The target is a resolvase/invertase-type recombinase catalytic domain-containing protein from an unclassified Flavobacterium.

Target sequence: MTAVYTIEQNISTQENIVDGAKVYIDNVRGSVKFSDRTEGKKLMLEIENGNVKELHVHSIDRLGKNTIDILSTINLITSYGCNVIADKEGLQMLIDGKENPIAKMMIGILSTLSDKTLNEWKDY

Starting minibinder sequence: MSRAEIERRRRRLLEEIYYYADLVLELFIRLNRGEDPERILAEIGRAHAEIKARIAELRRLKAMQ

Here is the predicted structure of the unmutated complex.
Amino acid sequence: MTAVYTIEQNISTQENIVDGAKVYIDNVRGSVKFSDRTEGKKLMLEIENGNVKELHVHSIDRLGKNTIDILSTINLITSYGCNVIADKEGLQMLIDGKENPIAKMMIGILSTLSDKTLNEWKDY
Amino acid sequence: MSRAEIERRRRRLLEEIYYYADLVLELFIRLNRGEDPERILAEIGRAHAEIKARIAELRRLKAMQ
């Protein structure tokens, strides 16, 4: 299926709703990492189960509390074969079911940002 | 090295890693929009190397604890 993820504070940005898409809406502060968000967790379970093929967001900044969280979230979603489409940035992780060259480079950098020591020491 | 020194170095390293991660994300957006791909790719490579260097230093600091 196709999913749309949004934050309630920007309801007017839901113009990206595709017919038949399931909408996930969180009401959270930007300081909450994606995996701790109520609807974000539900969405990730569906992605992990292979039930979501495309995820639409207004902007990639909806997918994490900071750049590391955003990039880690995008990498995880695409690792399950789910495309990420961000309208503001004009970004698509998959084009015709294949990684675009930009997405491949992002994944290389994301492996560096997934370092265990970095992740253990960056938490508050 | 003192605990205070380790904590100051840790904090500085994290700030620099976040700075370069933010730069990498901005560079990806610019590349996606078709800006000067040869120059942008080189800048991403340099920022990536800066991130790796700082993570290596974090590992060394953790090993001192």

All structures and effects described here come from comparing computed models, and none has been measured.

Candidate 1 applies p.Asp22Ser+p.Ile29Asn+p.His48Tyr to the starting binder, the initial template. Asp22 hydrogen-bonds to target Thr67, Ile29 rests on target Glu89, and His48 lies against target Ile109 and Thr112, hydrogen-bonding to the latter. Predicted affinity is much lower. The model cannot place the binder reliably, so the loss cannot be traced to any one mutation.

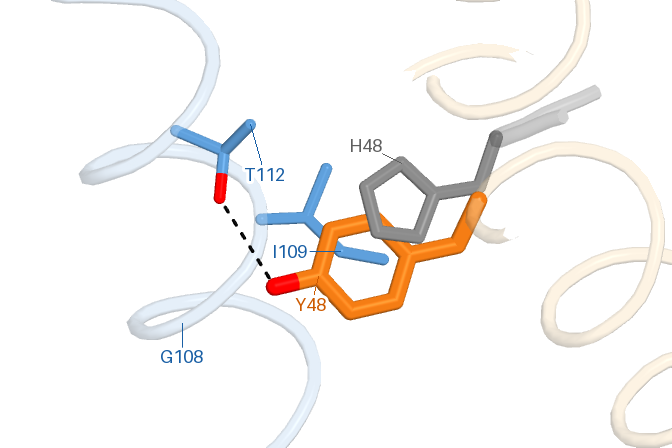
Binder p.His48Tyr near target Gly108, Ile109 and Thr112, with the old side chain gray, the new one orange and target residues blue. Each close-up shows one of several predicted models, with close polar atoms joined by dashes; the text counts only contacts that most of the models share.

Candidate 2 is p.Phe28Tyr+p.Asn32Val+p.Lys62His. Phe28 covers target Ile102, Met105, Met106 and Ile109. Asn32 hydrogen-bonds to the target backbone at Glu89 and Gly90 and touches Leu91 and Ile102, while Lys62 pairs with target Glu120 and lies along Thr117 and Trp121. Predicted affinity is lower, again with an uncertain binding position. A hydroxyl on a greasy surface or the removal of polar partners could be responsible.

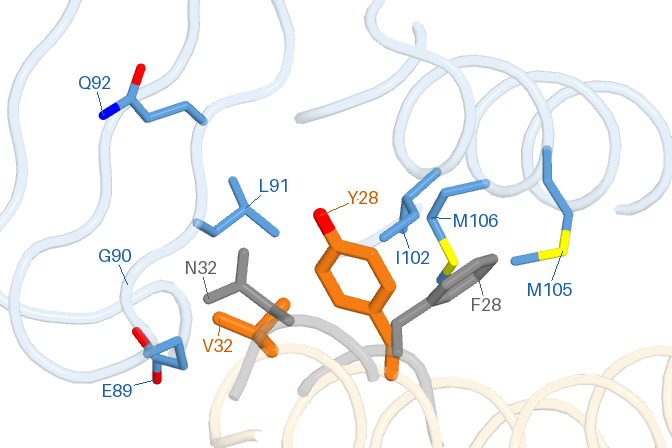
Binder p.Phe28Tyr+p.Asn32Val near target Glu89, Gly90, Leu91, Ile102, Met105 and Met106.

Candidate 3, p.Asn32Leu, changes only the asparagine that bonds to the target's Glu89 and Gly90 backbone. Predicted affinity is essentially unchanged, and the template stays. Leucine gives up the hydrogen bonds but still meets target Leu91 and Ile102, suggesting that nonpolar contact can compensate here.

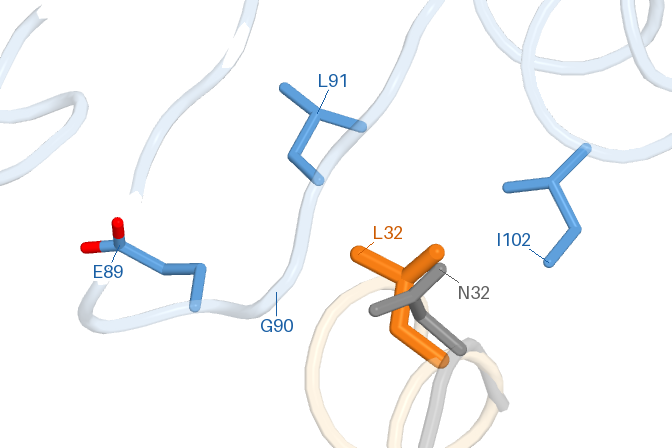
Binder p.Asn32Leu near target Glu89, Gly90, Leu91 and Ile102.

Candidate 4 carries p.Arg10His+p.Leu25Asn. Arg10 lies against target Trp121 and hydrogen-bonds to its backbone, and Leu25 sits on target Ile60 and Thr67. The pair gives lower predicted affinity. No dependable arrangement emerges, although a polar amide is plausibly a poor replacement for leucine beside target Ile60.

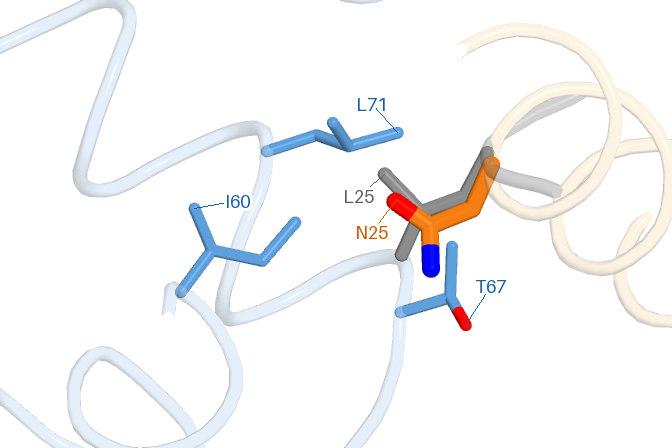
Binder p.Leu25Asn near target Ile60, Thr67 and Leu71.

Candidate 5, p.Val24Ala, shortens a first-helix side chain that touches target Ile109. Predicted affinity is much higher, and this becomes the template. Ala24 has no consistent target contact, so new interactions do not explain the gain. Removing the branched valine may let the helix settle more comfortably, and alanine also favors helical structure.

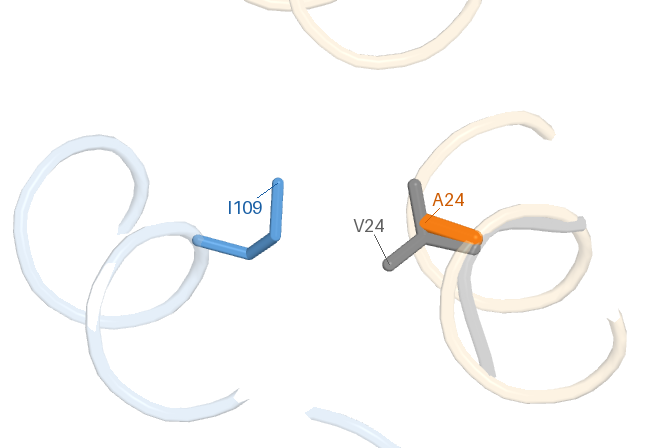
Binder p.Val24Ala near target Ile109.

Candidate 6 adds p.Phe28Ile+p.Arg33Ala+p.Leu41Ile. Phe28 spans the target's hydrophobic patch from Ile102 to Ile109, Arg33 hydrogen-bonds to the backbone of target Lys88, and Leu41 touches target Met105. Predicted affinity is higher, and all three mutations enter the template. Ile28 keeps target Met105 and Met106, Ala33 has no lasting contact, and Ile41 only grazes Met105. Binder Ala24 now reaches target Ile109, hinting that less bulk allows a closer fit, though no mutation can be credited alone.

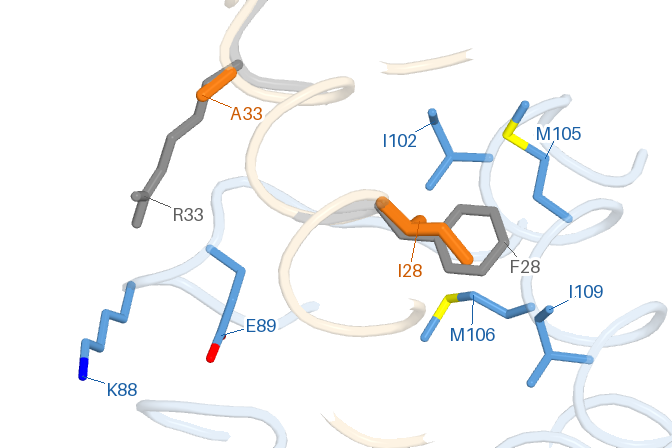
Binder p.Phe28Ile+p.Arg33Ala near target Lys88, Glu89, Ile102, Met105, Met106 and Ile109.

Candidate 7 is p.Glu7Gly+p.Tyr18Trp+p.Lys52Val. Glu7 has no regular partner, Tyr18 contacts target Ile68, and Lys52 just brushes target Thr112. Predicted affinity stays about level, so the template is retained. Trp18 turns to target Tyr124, positions 7 and 52 remain peripheral, and some contacts with target Thr117, Leu118 and Lys122 lapse elsewhere. Gains and losses may cancel.

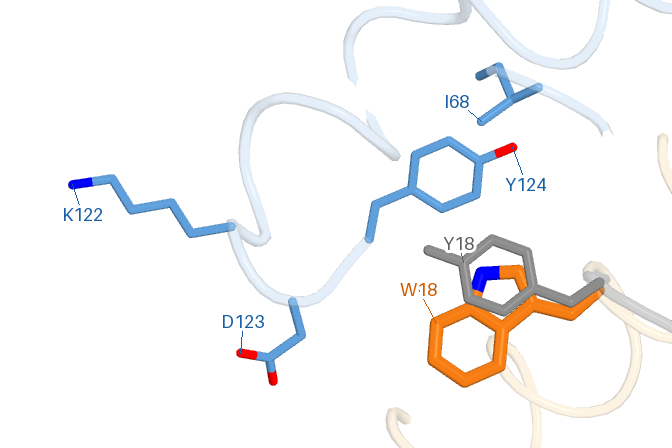
Binder p.Tyr18Trp near target Ile68, Lys122, Asp123 and Tyr124.

Candidate 8 combines p.Arg10Ile+p.Leu25Arg+p.Leu61Phe. Arg10 bonds to the backbone of target Trp121 and touches both that residue and Tyr124, Leu25 rests on target Ile60 and Thr67, and Leu61 meets target Trp121. The result is a much lower predicted affinity. Ile10 touches Trp121 without the hydrogen bond, and Phe61 hardly reaches it. Arg25 puts a positive charge near target Lys88, and binder Asp22 loses its bond to target Thr67. Repulsion and lost packing probably contribute.

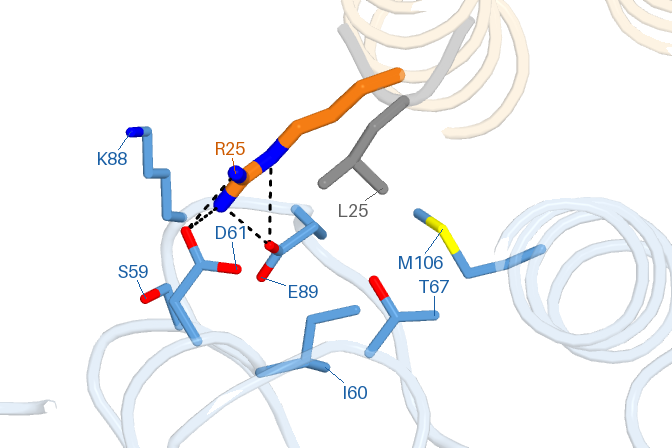
Binder p.Leu25Arg near target Ile60, Thr67, Lys88 and Glu89.

Candidate 9, p.Ala24Val+p.Ile28Phe+p.Ile41Leu, restores three starting residues. In the template, Ala24 touches target Ile109, Ile28 touches target Met105 and Met106, and Ile41 skims Met105. Predicted affinity is far lower. Val24 and Phe28 both contact Ile109 and Leu41 meets Met105, while binder Leu31 loses Met105. Together with candidates 5 and 6, this suggests that the larger residues crowd the target helix.

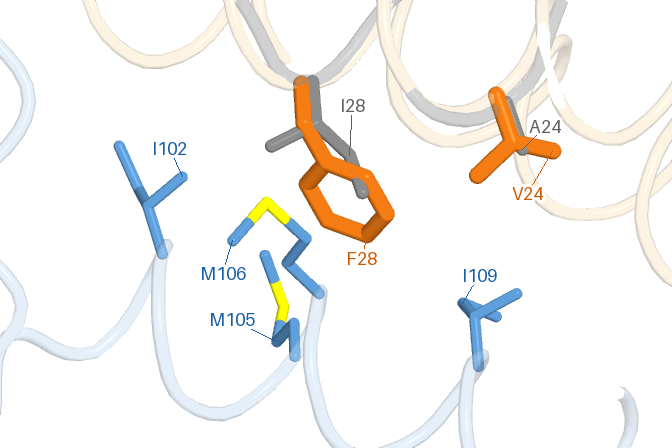
Binder p.Ala24Val+p.Ile28Phe near target Ile102, Met105, Met106 and Ile109.

Candidate 10 introduces p.Ala21Phe+p.Ile28Phe+p.Asn32His. Ala21 faces target Leu113, Ile28 lies on the two target methionines, and Asn32 bonds to the target backbone at Glu89 and Gly90 while touching Ile102. Here predicted affinity is much lower. Phe21 spreads across target Ile68, Ile109 and Leu113, Phe28 shifts toward target Leu91, Ile102 and Ala103, and His32 makes contact without hydrogen bonds. Binder Ala24 leaves target Ile109, so the rings may be holding the helix away.

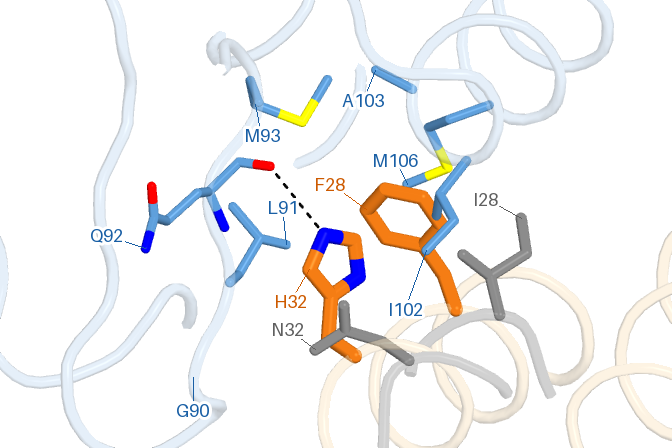
Binder p.Ile28Phe+p.Asn32His near target Gly90, Leu91, Ile102, Ala103 and Met106.

Candidate 11 is p.Ala21Ser+p.Asp22Thr+p.Leu58Phe. Ala21 contacts target Leu113, Asp22 hydrogen-bonds to target Thr67, and Leu58 sits against target Leu118 and Trp121. The model predicts much lower affinity. Ser21 still meets Leu113, Thr22 loses the hydrogen bond, and Phe58 adds target Thr117. Binder Arg10, Leu14 and Tyr18 also lose interactions, which may reflect displacement of the first helix.

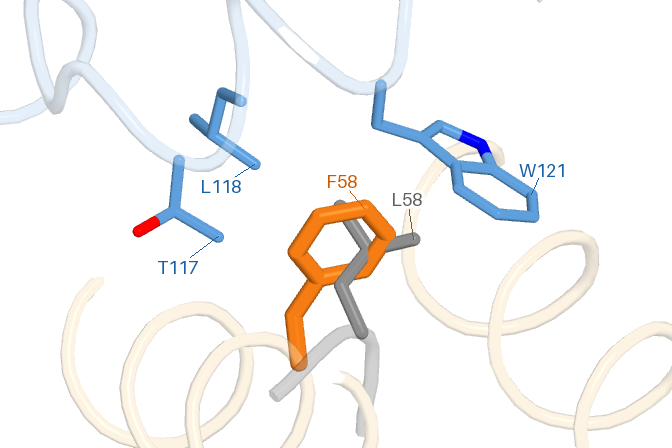
Binder p.Leu58Phe near target Thr117, Leu118 and Trp121.

Candidate 12, p.Asn32Glu, replaces the amide that bonds to the target's Glu89 and Gly90 backbone and touches Ile102. This single mutation leaves predicted affinity much lower. Glu32 lies against target Leu91 and Ile102 without those bonds. Leucine also lost them, at no evident cost in an earlier template, so the likelier problem is a negative charge among hydrophobic residues and near target Glu89.

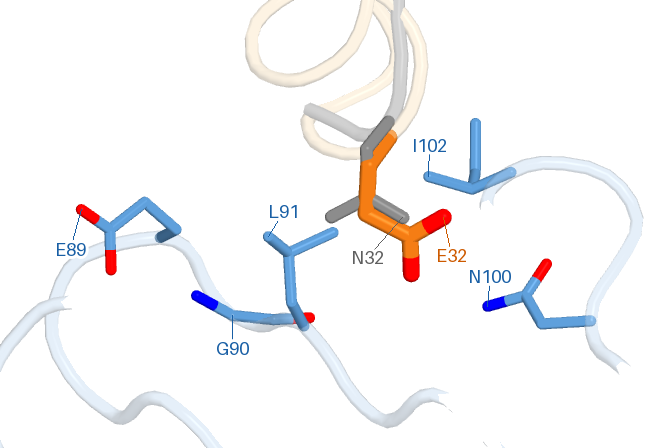
Binder p.Asn32Glu near target Glu89, Gly90, Leu91, Asn100 and Ile102.

Candidate 13, p.Ile44Leu, alters a second-helix residue in marginal contact with target Met105. Predicted affinity is about the same, and the mutation is not kept. Leu44 only brushes target Met105 and Ile109, consistent with an edge position that accepts either isomer.

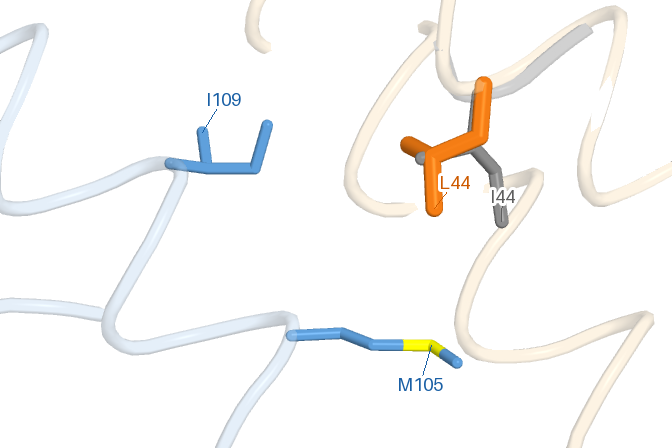
Binder p.Ile44Leu near target Met105 and Ile109.

Candidate 14 carries p.Tyr18Asp+p.Arg59Ile. Tyr18 rests on target Ile68, and Arg59 forms a salt bridge with target Asp115 while touching Thr117. Predicted affinity is higher, making this the template. Asp18 has no persistent partner, and Ile59 keeps only Thr117. Elsewhere, binder Ala21 gains target Thr67, binder Ile28 gains target Ile102, and binder Asn32 trades its bond with target Glu89 for one with Asn100. The binder may seat better overall, but the two mutations' contributions cannot be separated.

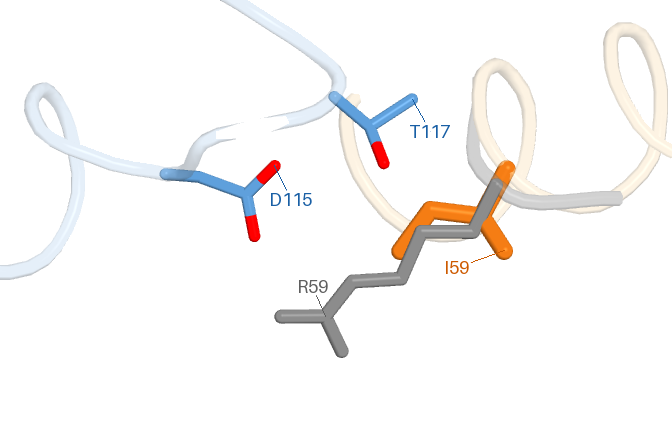
Binder p.Arg59Ile near target Asp115 and Thr117.

Candidate 15 is p.Leu14Met+p.Leu25Ile+p.Leu31His. Leu14 contacts target Lys122, Leu25 contacts target Ile60 and Thr67, and Leu31 contacts target Met105. Much lower predicted affinity follows. Met14 adds target Leu118 and His31 moves to target Ile102, but Ile25 loses steady contact. Binder Ala21 and Asp22 also let go of target Thr67, and Ala24 of target Ile109. Leucine's shape, as well as its hydrophobicity, may matter at position 25.

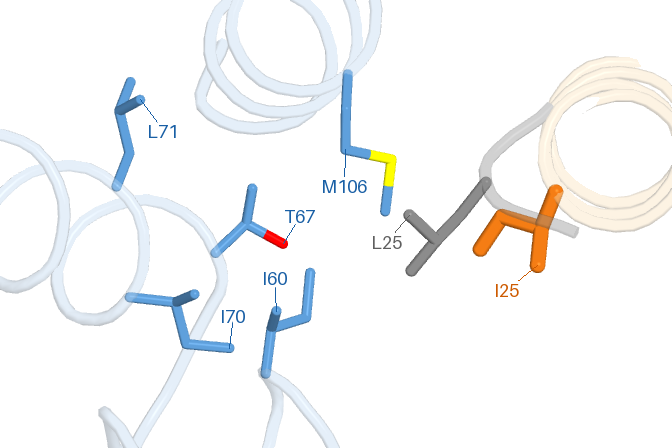
Binder p.Leu25Ile near target Ile60, Thr67, Ile70, Leu71 and Met106.

Candidate 16 pairs p.Ile44Leu+p.His48Tyr. Ile44 grazes target Met105, while His48 fits against target Gly108, Ile109 and Thr112 and hydrogen-bonds to Thr112. Predicted affinity is far lower. Leu44 remains marginal, and Tyr48 keeps Ile109 but bonds to the backbone of target Met105 in place of Thr112. Since p.Ile44Leu alone was neutral in the previous template, the longer tyrosine is the likelier cause, in keeping with candidate 1.

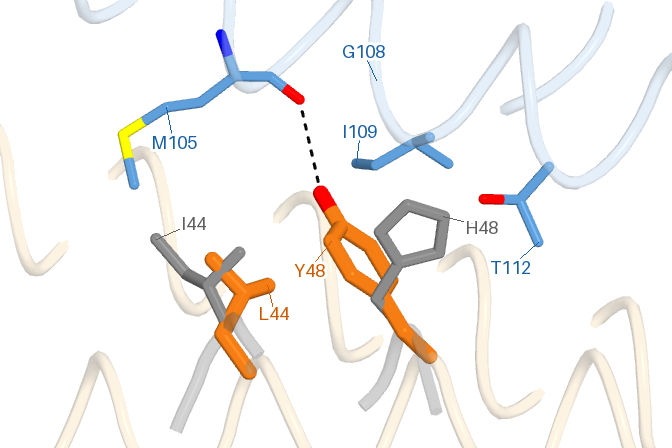
Binder p.Ile44Leu+p.His48Tyr near target Met105, Gly108, Ile109 and Thr112.

The best design is candidate 14, with a confidently modelled interface and much higher predicted affinity than the starting binder. It carries p.Tyr18Asp+p.Val24Ala+p.Phe28Ile+p.Arg33Ala+p.Leu41Ile+p.Arg59Ile.

Final sequence: MSRAEIERRRRRLLEEIDYYADLALELIIRLNAGEDPERIIAEIGRAHAEIKARIAELIRLKAMQ

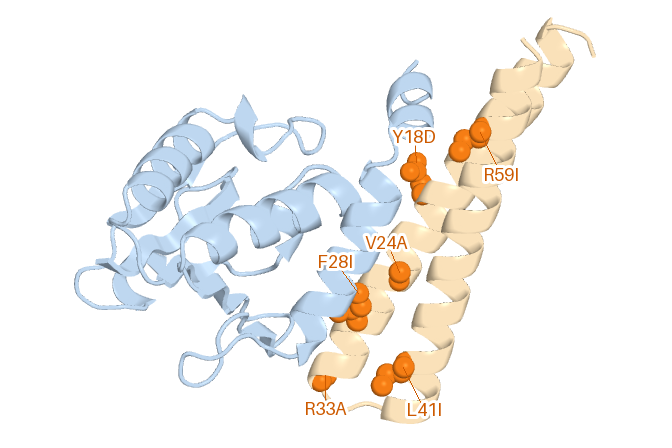
The final complex, with the target pale blue, the binder pale orange and side chains that differ from the start as orange spheres.

The predictions favor compact nonpolar side chains against the target's hydrophobic surface at Ile102, Met105, Met106, Ile109 and Leu113. Alanine at binder position 24 has the clearest support, while Ala21 and Ile28 are supported by combined mutations. Binder Leu25 on target Ile60 and Thr67 also appears important, since every candidate replacing it has lower predicted affinity, although each carries other mutations. Around target Leu118 and Trp121, the best model retains binder Arg10, Ile17, Ile55, Leu58, Leu61 and Lys62.

Among polar contacts, the models favor keeping binder Asp22 at target Thr67 and binder His48 at target Thr112. Binder position 32 suits an uncharged residue, either asparagine or, in the starting design, leucine. The binder's salt bridge to target Asp115 and its aromatic contact with target Ile68 appear dispensable. The predictions argue against glutamate at 32 and valine at 24 and, less directly, against arginine at 25, tyrosine at 48 and aromatic rings at 21 and 28, even where the extra bulk touches more of the target.